The target is a carboxymuconolactone decarboxylase-like domain-containing protein from Eubacteriales.

Target sequence: MEGVNPMETGQLIKKFTKEGNRKLDKEYSGTRKAIYQLAFEKTREYMRVGDVGLGPDEREILTILIANSMMQSFSLGYGIGKVEGLTNRQIHL

Starting nanobody, numbered sequentially along the chain: DVQLQESGGGLVQAGGSLRLSCAASGSIFRFHSMGWWRQAPGKEREFVARILQNDSTELADSVKGRFTISIDSAENTLALQMNRLKPEDTAVYYCFARNLKKYWGQGTQVTVSS

Predicted structure:
């Protein structure tokens, strides 16, 4: 526990963040699919709340951007949680 | 620098079947959608089928009931099963994948003889 410095902690978080992202392909494929469905729903919500129409390509781009952002957040949370569990340390970025 | 490579094209008699495959250089799950388009001589490229991240599929009306699109997770490939082929299905078939960018394969020839 006491042997891990902040630079090593950051490197471990980055490593396990990549692991979390990879697991969205297989172990967390249900989560990945749910993320895409939520991103689609958020795109529809944007159009509804803003009273705006988006063309088909614009809708796909917005959906992809939202989904990518959500997967990045999930993967970072996975990485932080993995390191906290392994090192028994609370991590504040 | 995503690369898509089609395989499985060829010559087949009407009523026959072919299975096309598309291999991607990275995980196929990084794309919002993958699919197939085709281009017959003298025509514009036309949509055939796609599969989305939520597993929904879309097929062109001209191929519904005859073509099936699927993903093989273990092989990291997209597949198009083409049954009851007609001469009208003769075309170069292109694998397509979409993230923020659009990616195309080089195409594979499918020829359906009478």
């Amino acid at each position: 526990m006491e042997g891990v410095n902040p630079m090593e902690t950051g490197q471990l978080i980055k490593k396990f963040t990549k692991e979390g992202n990879r697991k969205l392909d297989k172990e967390y494929s249900g989560t990945r699919k749910a993320i895409y469905q939520l991103a689609f729903e958020k795109t529809r919500e944007y159009m509804r709340v803003g009273d705006v129409g988006l063309g088909p390509d614009e809708r796909e781009i917005l959906t992809i951007l939202i989904a990518n952002s959500m997967m990045q957040s999930f993967s970072l949370g996975y990485g932080i949680g993995k390191v906290e569990g392994l090192t028994n340390r609370q991590i504040h970025l | 620098d995503v690369q898509l490579q089609e395989s499985g094209g060829g010559l087949v008699q009407a009523g026959g079947s072919l299975r096309l495959s598309c291999a991607a250089s990275g995980s196929i799950f990084r794309f919002h959608s993958m699919g197939w388009w085709r281009q017959a001589p003298g025509k514009e490229r036309e949509f055939v089928a796609r599969i989305l991240q939520n597993d929904s599929t879309e097929l062109a009306d001209s191929v519904k009931g005859r073509f099936t699109i699927s993903i093989d997770s273990a092989e990291n490939t997209l597949a198009l099963q083409m049954n009851r082929l007609k001469p009208e299905d003769t075309a170069v078939y292109y694998c397509f994948a979409r993230n923020l960018k659009k990616y195309w394969g080089q195409g594979t020839q499918v020829t359906v003889s009478s």

Every structure here, and every gain, loss or tie in binding, is a computed estimate rather than a measurement.

In round 1, p.Arg30Ile/p.His32Ile produces weaker predicted binding than the starting design, which remains the reference. In the binder's CDR1, position 30 only grazes target Tyr36 with either side chain. Ile32 keeps the histidine's contacts with target Tyr36, Glu60 and Ile64 and adds Phe40 and Thr63, while binder Arg50 loses its salt bridge to target Glu60. Broader nonpolar contact is evidently no guarantee of improvement.

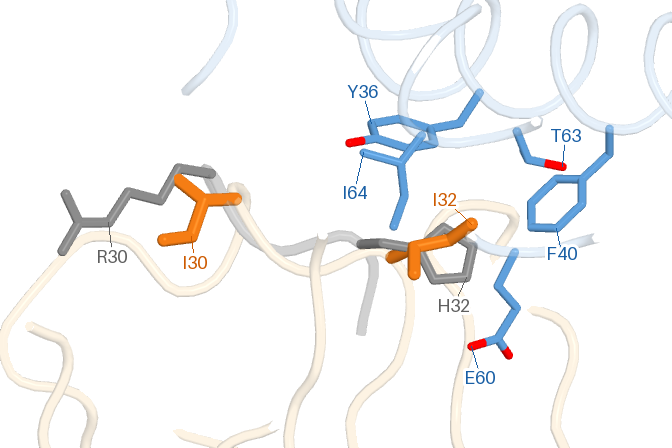
The p.Arg30Ile/p.His32Ile changes near target Tyr36, Phe40, Glu60 and Ile64, with old side chains gray, new ones orange and target residues blue. Dashes in these pictures mark polar contacts in a single prediction; the text goes by what most predictions agree on, which may be fewer bonds.

The round 2 mutant, p.His32Tyr/p.Gln53Trp, should bind the target more avidly than the reference, and takes its place. Tyr32 meets the same target residues as the histidine. In CDR2, Gln53 touches target Tyr36 and hydrogen-bonds to Arg32; Trp53 gives up that bond to lie against Lys33, Tyr36 and Gln37. A broad ring plausibly covers this helical surface better, though either change could be responsible.

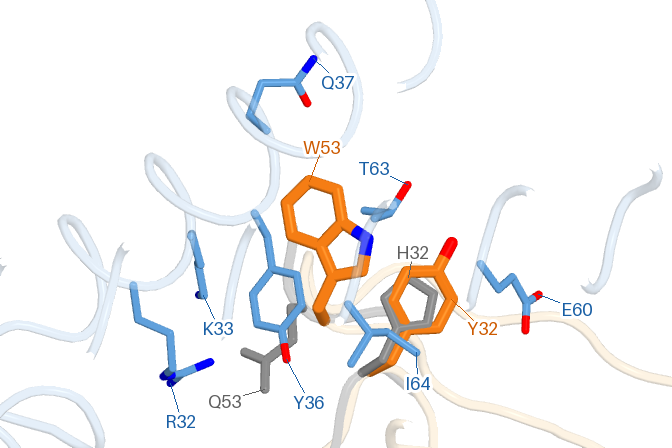
The p.His32Tyr/p.Gln53Trp changes beside target Arg32, Lys33, Tyr36, Gln37, Glu60 and Ile64.

For the round 3 variant, p.Arg30Lys/p.Arg98Trp, the modelled interface binds far worse. In the new reference, binder Arg30 hydrogen-bonds to target Asn21 and forms a salt bridge with Asp25; lysine makes only a backbone hydrogen bond to Tyr36. In CDR3, Trp98 replaces the arginine's salt bridges to target Asp57 and Glu60 with nonpolar contact at Glu60, Ile61 and Ile64, probably a poor trade on an acidic patch.

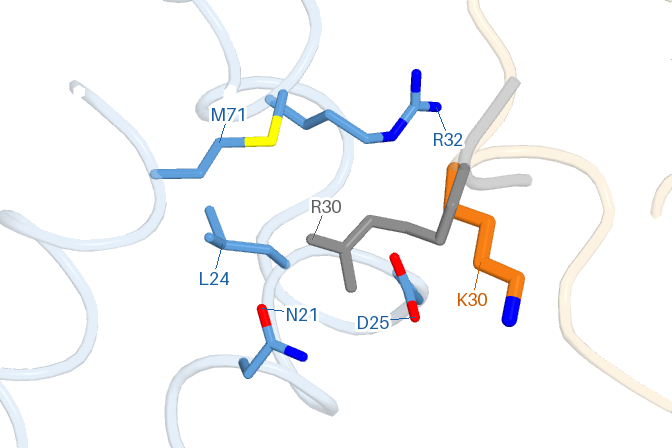
The p.Arg30Lys change near target Asn21, Asp25 and Arg32.

Round 4 has the binder carrying p.Trp53Phe/p.Asn54Asp, which is predicted to underperform the reference. Phe53 still reaches target Tyr36 and Gln37, but no longer Lys33. CDR2 position 54 has no lasting contact before or after. The smaller ring may cover too little, although the added negative charge could also matter.

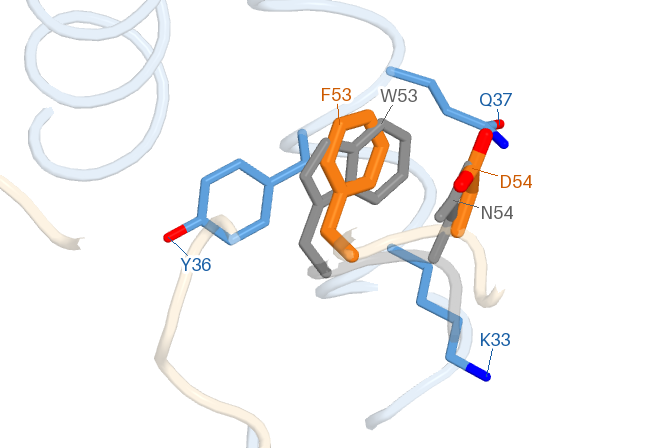
The p.Trp53Phe/p.Asn54Asp changes near target Lys33, Tyr36 and Gln37.

What p.Tyr32Phe/p.Leu100Ile produces in round 5 is essentially unaltered predicted binding, so the reference stays. Phe32 preserves the contacts with target Tyr36, Glu60 and Ile64, suggesting that the tyrosine hydroxyl contributes little. In CDR3, Ile100 rests against target Ile64 and Leu65 just as leucine does. Binder Asn99 gains a hydrogen bond to target Asn68, with no evident net benefit.

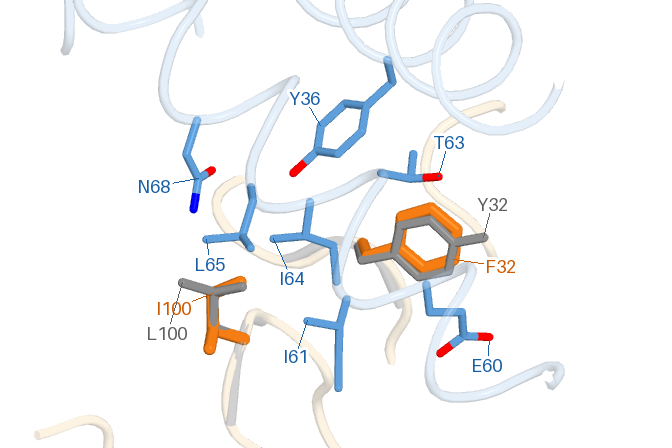
The p.Tyr32Phe/p.Leu100Ile changes beside target Tyr36, Glu60, Ile64 and Leu65.

The round 6 mutant, p.Arg50Lys/p.Arg98Tyr, should bind far less avidly than the reference. Lys50 in CDR2 retains the arginine's charge but not its salt bridge to target Glu60. Tyr98 leaves target Asp57 and Glu60 for Ile64, and binder Lys102 also parts from Asp57. Both target carboxylates are thus left without their salt bridges, a likely source of the drop.

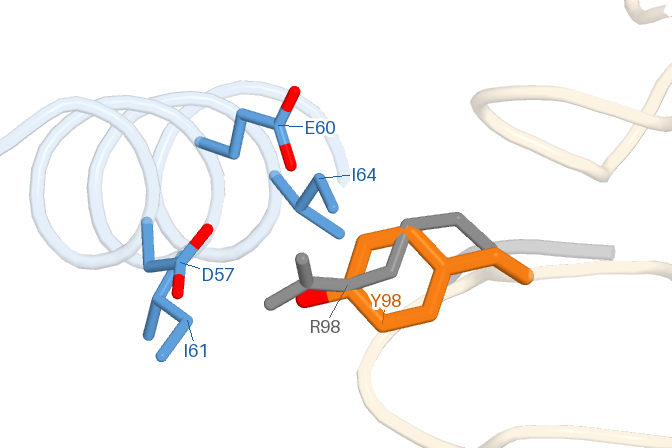
The p.Arg98Tyr change near target Asp57, Glu60 and Ile64.

For p.Arg98Lys/p.Leu100Tyr in round 7, the computed interface binds worse. Lys98 maintains the salt bridges to target Asp57 and Glu60, and Tyr100 adds a hydrogen bond to Asn68 while still touching Ile64 and Leu65. However, binder Arg50 and Lys102 lose their salt bridges. Keeping the charge at 98 may explain why the decline is milder than with tryptophan or tyrosine there.

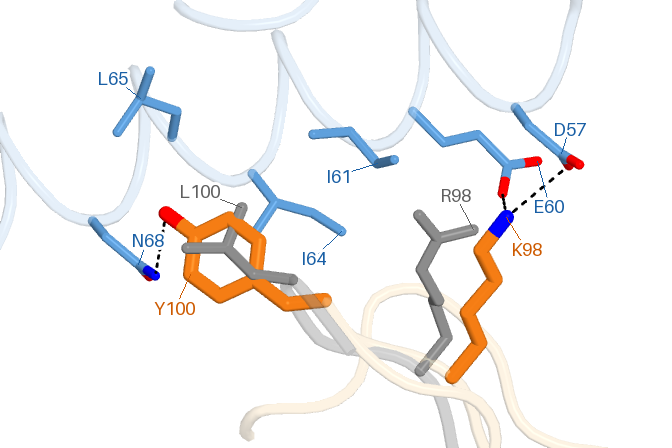
The p.Arg98Lys/p.Leu100Tyr changes beside target Asp57, Glu60, Ile64, Leu65 and Asn68.

Round 8 brings p.Arg30Leu/p.Asp55Glu, which is expected to bind less well than the reference. Leu30 touches target Asp25 and makes a backbone hydrogen bond to Tyr36, but its side chain cannot reproduce the arginine's bonds to Asn21 and Asp25. In CDR2, Glu55 preserves the salt bridge to target Lys33, making position 30 the likelier cause.

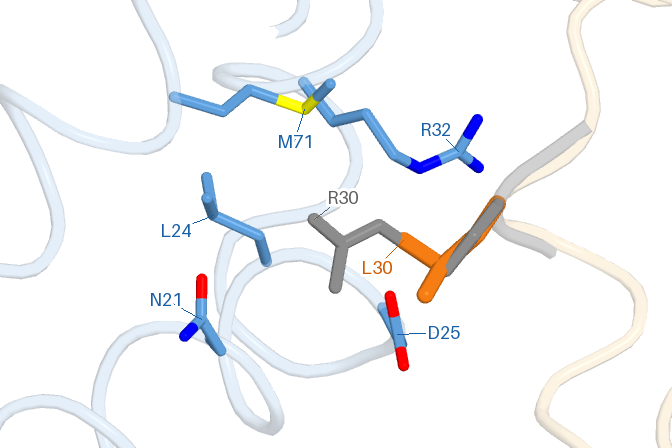
The p.Arg30Leu change near target Asn21, Asp25 and Arg32.

In round 9, p.Ser27Thr/p.Arg30Ser yields weaker predicted binding. Ser27 in CDR1 hydrogen-bonds to target Asp25, whereas threonine simply leans against it. Ser30 loses the bonds to target Asn21 and Asp25 and only brushes the surface. The Asp25 carboxylate loses its polar partners at both positions, which probably accounts for the result.

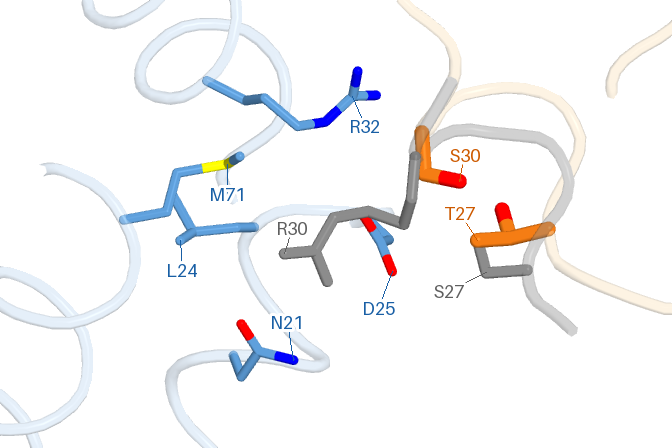
The p.Ser27Thr/p.Arg30Ser changes near target Asn21, Asp25 and Arg32.

The round 10 mutant, p.Arg98Ser/p.Leu100Asp, should bind much less avidly than the reference. Ser98 offers a hydrogen bond to target Glu60 in place of the salt bridges to Asp57 and Glu60. Asp100 hardly reaches target Ile64 and Asn68, where leucine covers Ile64 and Leu65. Both changes seem ill matched, removing positive charge from an acidic patch and placing a carboxylate by a hydrophobic one.

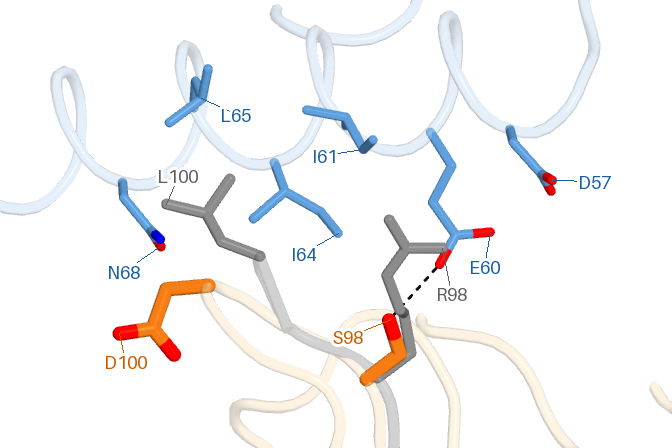
The p.Arg98Ser/p.Leu100Asp changes near target Asp57, Glu60, Ile64 and Leu65.

For the round 11 variant, p.Ser27Leu/p.Phe29His, the modelled interface binds worse. Leu27 touches target Asp25 but cannot replace the serine's hydrogen bond. In CDR1, His29 keeps the phenylalanine's backbone hydrogen bond to target Arg32, but its contacts move from Asp25 and Lys26 to Arg32. Once more, a looser hold around Asp25 is a plausible cause.

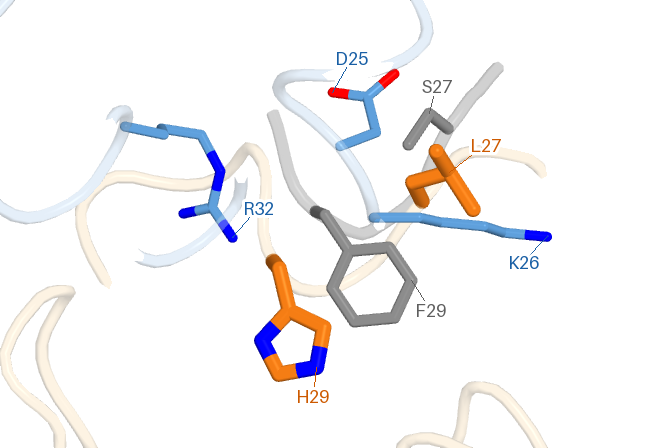
The p.Ser27Leu/p.Phe29His changes beside target Asp25, Lys26 and Arg32.

Round 12 has the binder carrying p.Arg30Lys/p.Arg98Ile, which is predicted to fall far short of the reference. Lys30 contacts target Asp25 and makes backbone hydrogen bonds to Arg32 and Tyr36, without the arginine's salt bridge or bonds to Asn21. Ile98 exchanges its salt bridges for contact with target Ile64. As in round 3, charge alone does not seem to make lysine a substitute at 30.

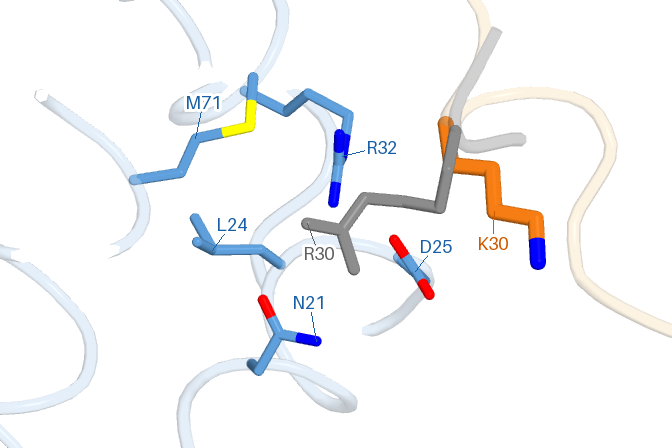
The p.Arg30Lys change near target Asn21, Asp25 and Arg32.

What p.Phe31Asn/p.Tyr32Leu produces in round 13 is tighter predicted binding, and it becomes the reference. CDR1 position 31 only skims target Tyr36 either way. Leu32 retains target Tyr36, Glu60 and Ile64 and adds Phe40, which binder Trp53 now reaches too; binder Arg50 loses its salt bridge to Glu60. Leucine may fit this largely hydrophobic patch more snugly. Still, Ile32 also reaches Phe40 in round 1 without a gain, so shape or the accompanying changes may be decisive.

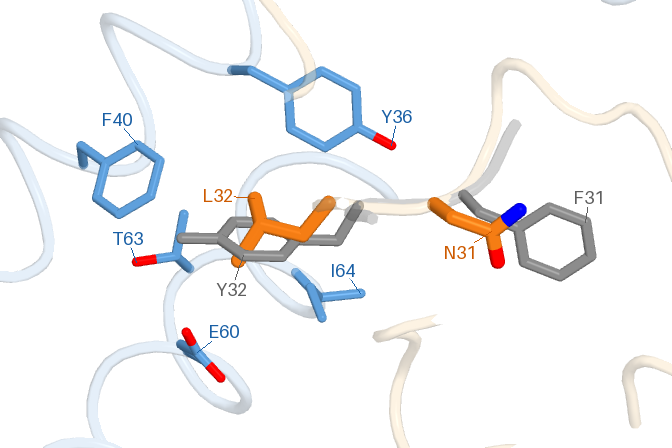
The p.Phe31Asn/p.Tyr32Leu changes beside target Tyr36, Phe40, Glu60 and Ile64.

The round 14 mutant, p.Leu32Phe/p.Trp53Arg, should bind far less avidly than the new reference. The binder shifts on the target, and Phe32 holds none of the leucine's contacts. Arg53 keeps only target Tyr36, losing Lys33, Gln37 and Phe40. Since Phe32 is tolerated in round 5, suspicion falls on swapping the tryptophan ring for a positive charge near target Arg32 and Lys33.

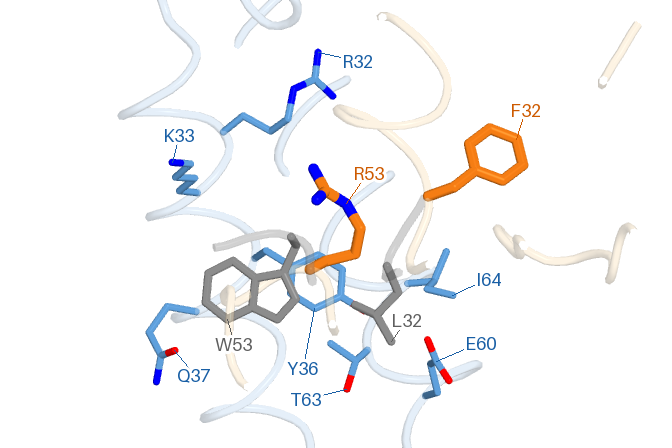
The p.Leu32Phe/p.Trp53Arg changes near target Arg32, Lys33, Tyr36, Gln37 and Ile64.

For p.Asp55Asn/p.Arg98Asp in round 15, the computed interface binds far worse. The variant cannot be placed reliably on the target, so its contacts are unknown. Asn55 lacks the charge that pairs with target Lys33, and Asp98 would presumably repel Asp57 and Glu60, the arginine's partners.

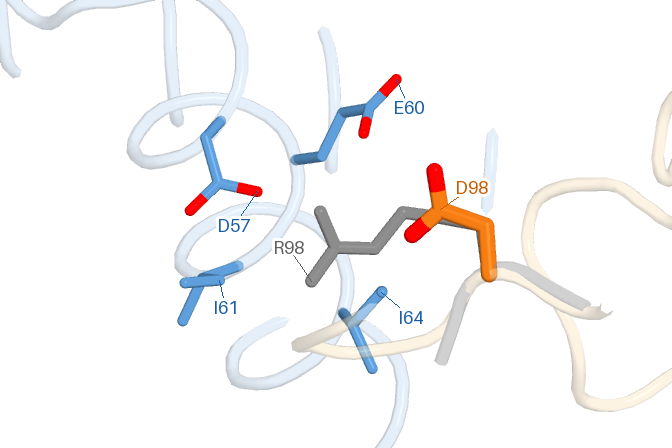
The p.Arg98Asp change, with the variant laid onto the earlier design's pose, near target Asp57 and Glu60.

Round 16 brings p.Phe29Pro/p.Arg30Asn, which is expected to underperform the reference badly. Again, no dependable binding arrangement emerges. The changes remove the ring lying against target Asp25 and Arg32 and the arginine bonded to Asn21 and Asp25. Proline may also distort CDR1.

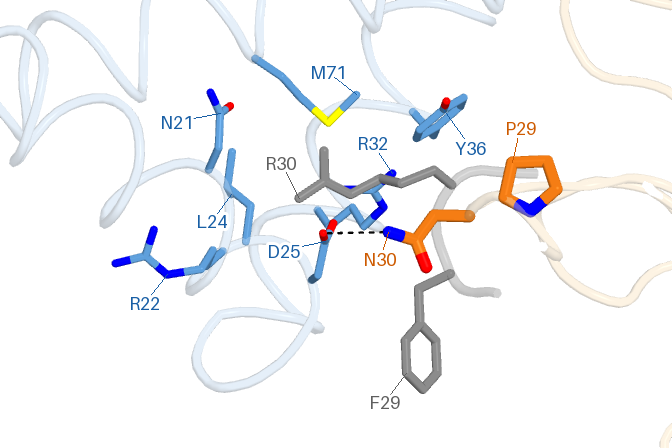
The p.Phe29Pro/p.Arg30Asn changes near target Asn21, Asp25 and Arg32.

In round 17, p.Arg30Gly/p.Asn99Tyr yields much weaker predicted binding. Gly30 forfeits the bonds to target Asn21 and Asp25 and merely grazes Tyr36. In CDR3, Tyr99 has only fleeting contact with target Ile64, like the asparagine. The missing arginine, perhaps along with a more flexible loop, is the readier explanation.

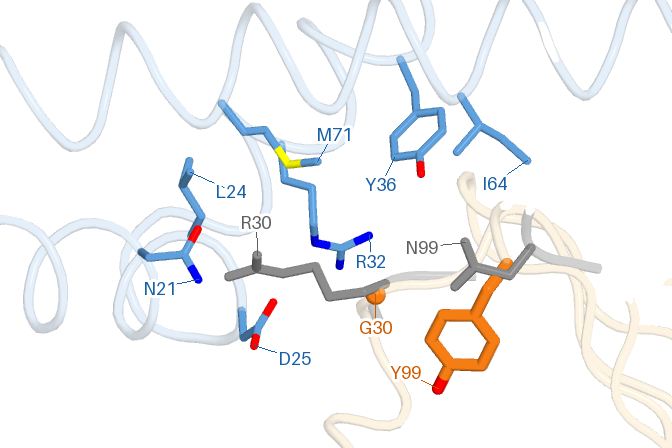
The p.Arg30Gly/p.Asn99Tyr changes near target Asn21, Asp25, Tyr36 and Ile64.

The round 18 mutant, p.Ser27Met/p.Arg98Tyr, should bind far less avidly than the reference. Its position on the target is too uncertain to read contacts from. Met27 lacks the hydroxyl that bonds to target Asp25, and Tyr98 lacks the charge for Asp57 and Glu60, so both CDR1 and CDR3 probably lose their grip.

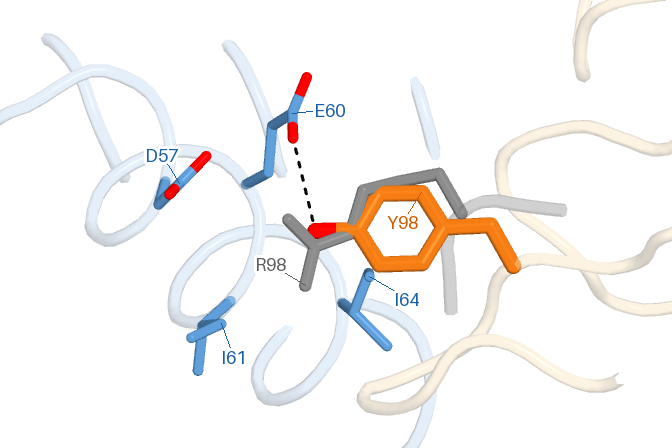
The p.Arg98Tyr change near target Asp57, Glu60 and Ile64.

For the round 19 variant, p.Arg98Glu/p.Asn99Lys, the modelled interface binds far worse. Glu98 replaces the arginine's salt bridges with a negative charge close to target Glu60, where repulsion is likely. Lys99 makes firmer contact with target Ile64, and binder Lys102 gains a salt bridge to Glu60, but these apparently cannot compensate.

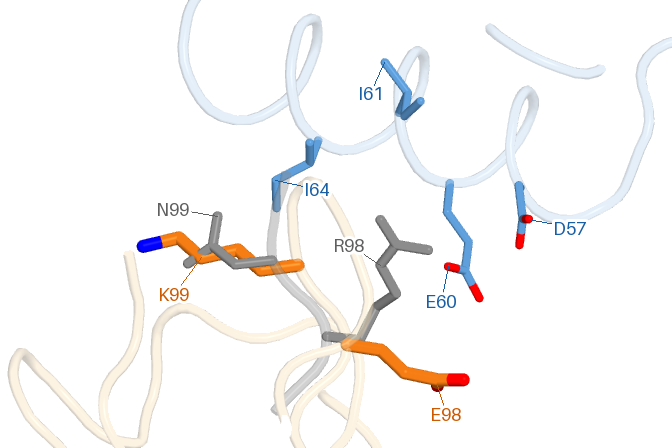
The p.Arg98Glu/p.Asn99Lys changes near target Asp57, Glu60 and Ile64.

The best design overall is the round 13 reference, p.Phe31Asn/p.His32Leu/p.Gln53Trp relative to the start. It is predicted to bind far better than the starting nanobody, with a confidently modelled interface.

Final sequence: DVQLQESGGGLVQAGGSLRLSCAASGSIFRNLSMGWWRQAPGKEREFVARILWNDSTELADSVKGRFTISIDSAENTLALQMNRLKPEDTAVYYCFARNLKKYWGQGTQVTVSS

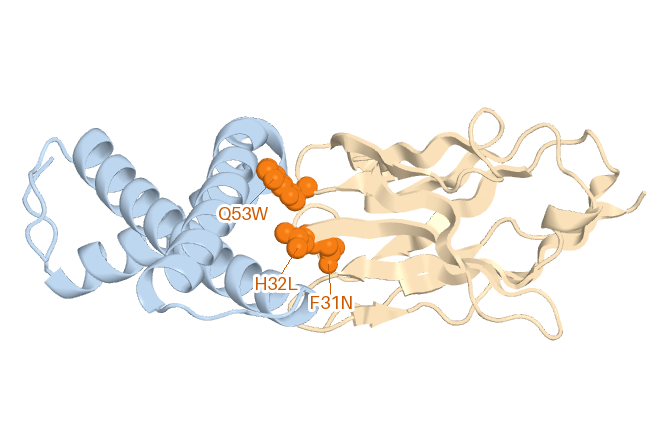
The whole final complex, with the target pale blue, the binder pale orange and side chains that differ from the start as orange spheres.

Against this target, the predictions favor a hydrophobic center flanked by matched charges, though the paired changes make each position's role an inference. In the center, they favor leucine at binder position 32 against target Tyr36, Phe40, Glu60 and Ile64, and tryptophan at 53 across Lys33, Tyr36, Gln37 and Phe40. Leucine or isoleucine at 100 suits target Ile64 and Leu65.

Around that center, binder Arg98 pairs with target Asp57 and Glu60, supported by Lys102 at Asp57. Binder Ser27, Phe29 and Arg30 gather around target Asp25, with Arg30 also bonding to Asn21, and an acidic side chain at 55 meets target Lys33. The salt bridge from binder Arg50 appears dispensable, since the best design lacks it.

The predictions argue most strongly against neutral or acidic residues at binder position 98, and every variant replacing Arg30 also fares worse. They likewise discourage losing the serine at 27 or the phenylalanine at 29, a smaller ring or positive charge at 53, and an acid at 100. Extra nonpolar contact does not appear to repay the loss of charge pairing with target Asp57 and Glu60.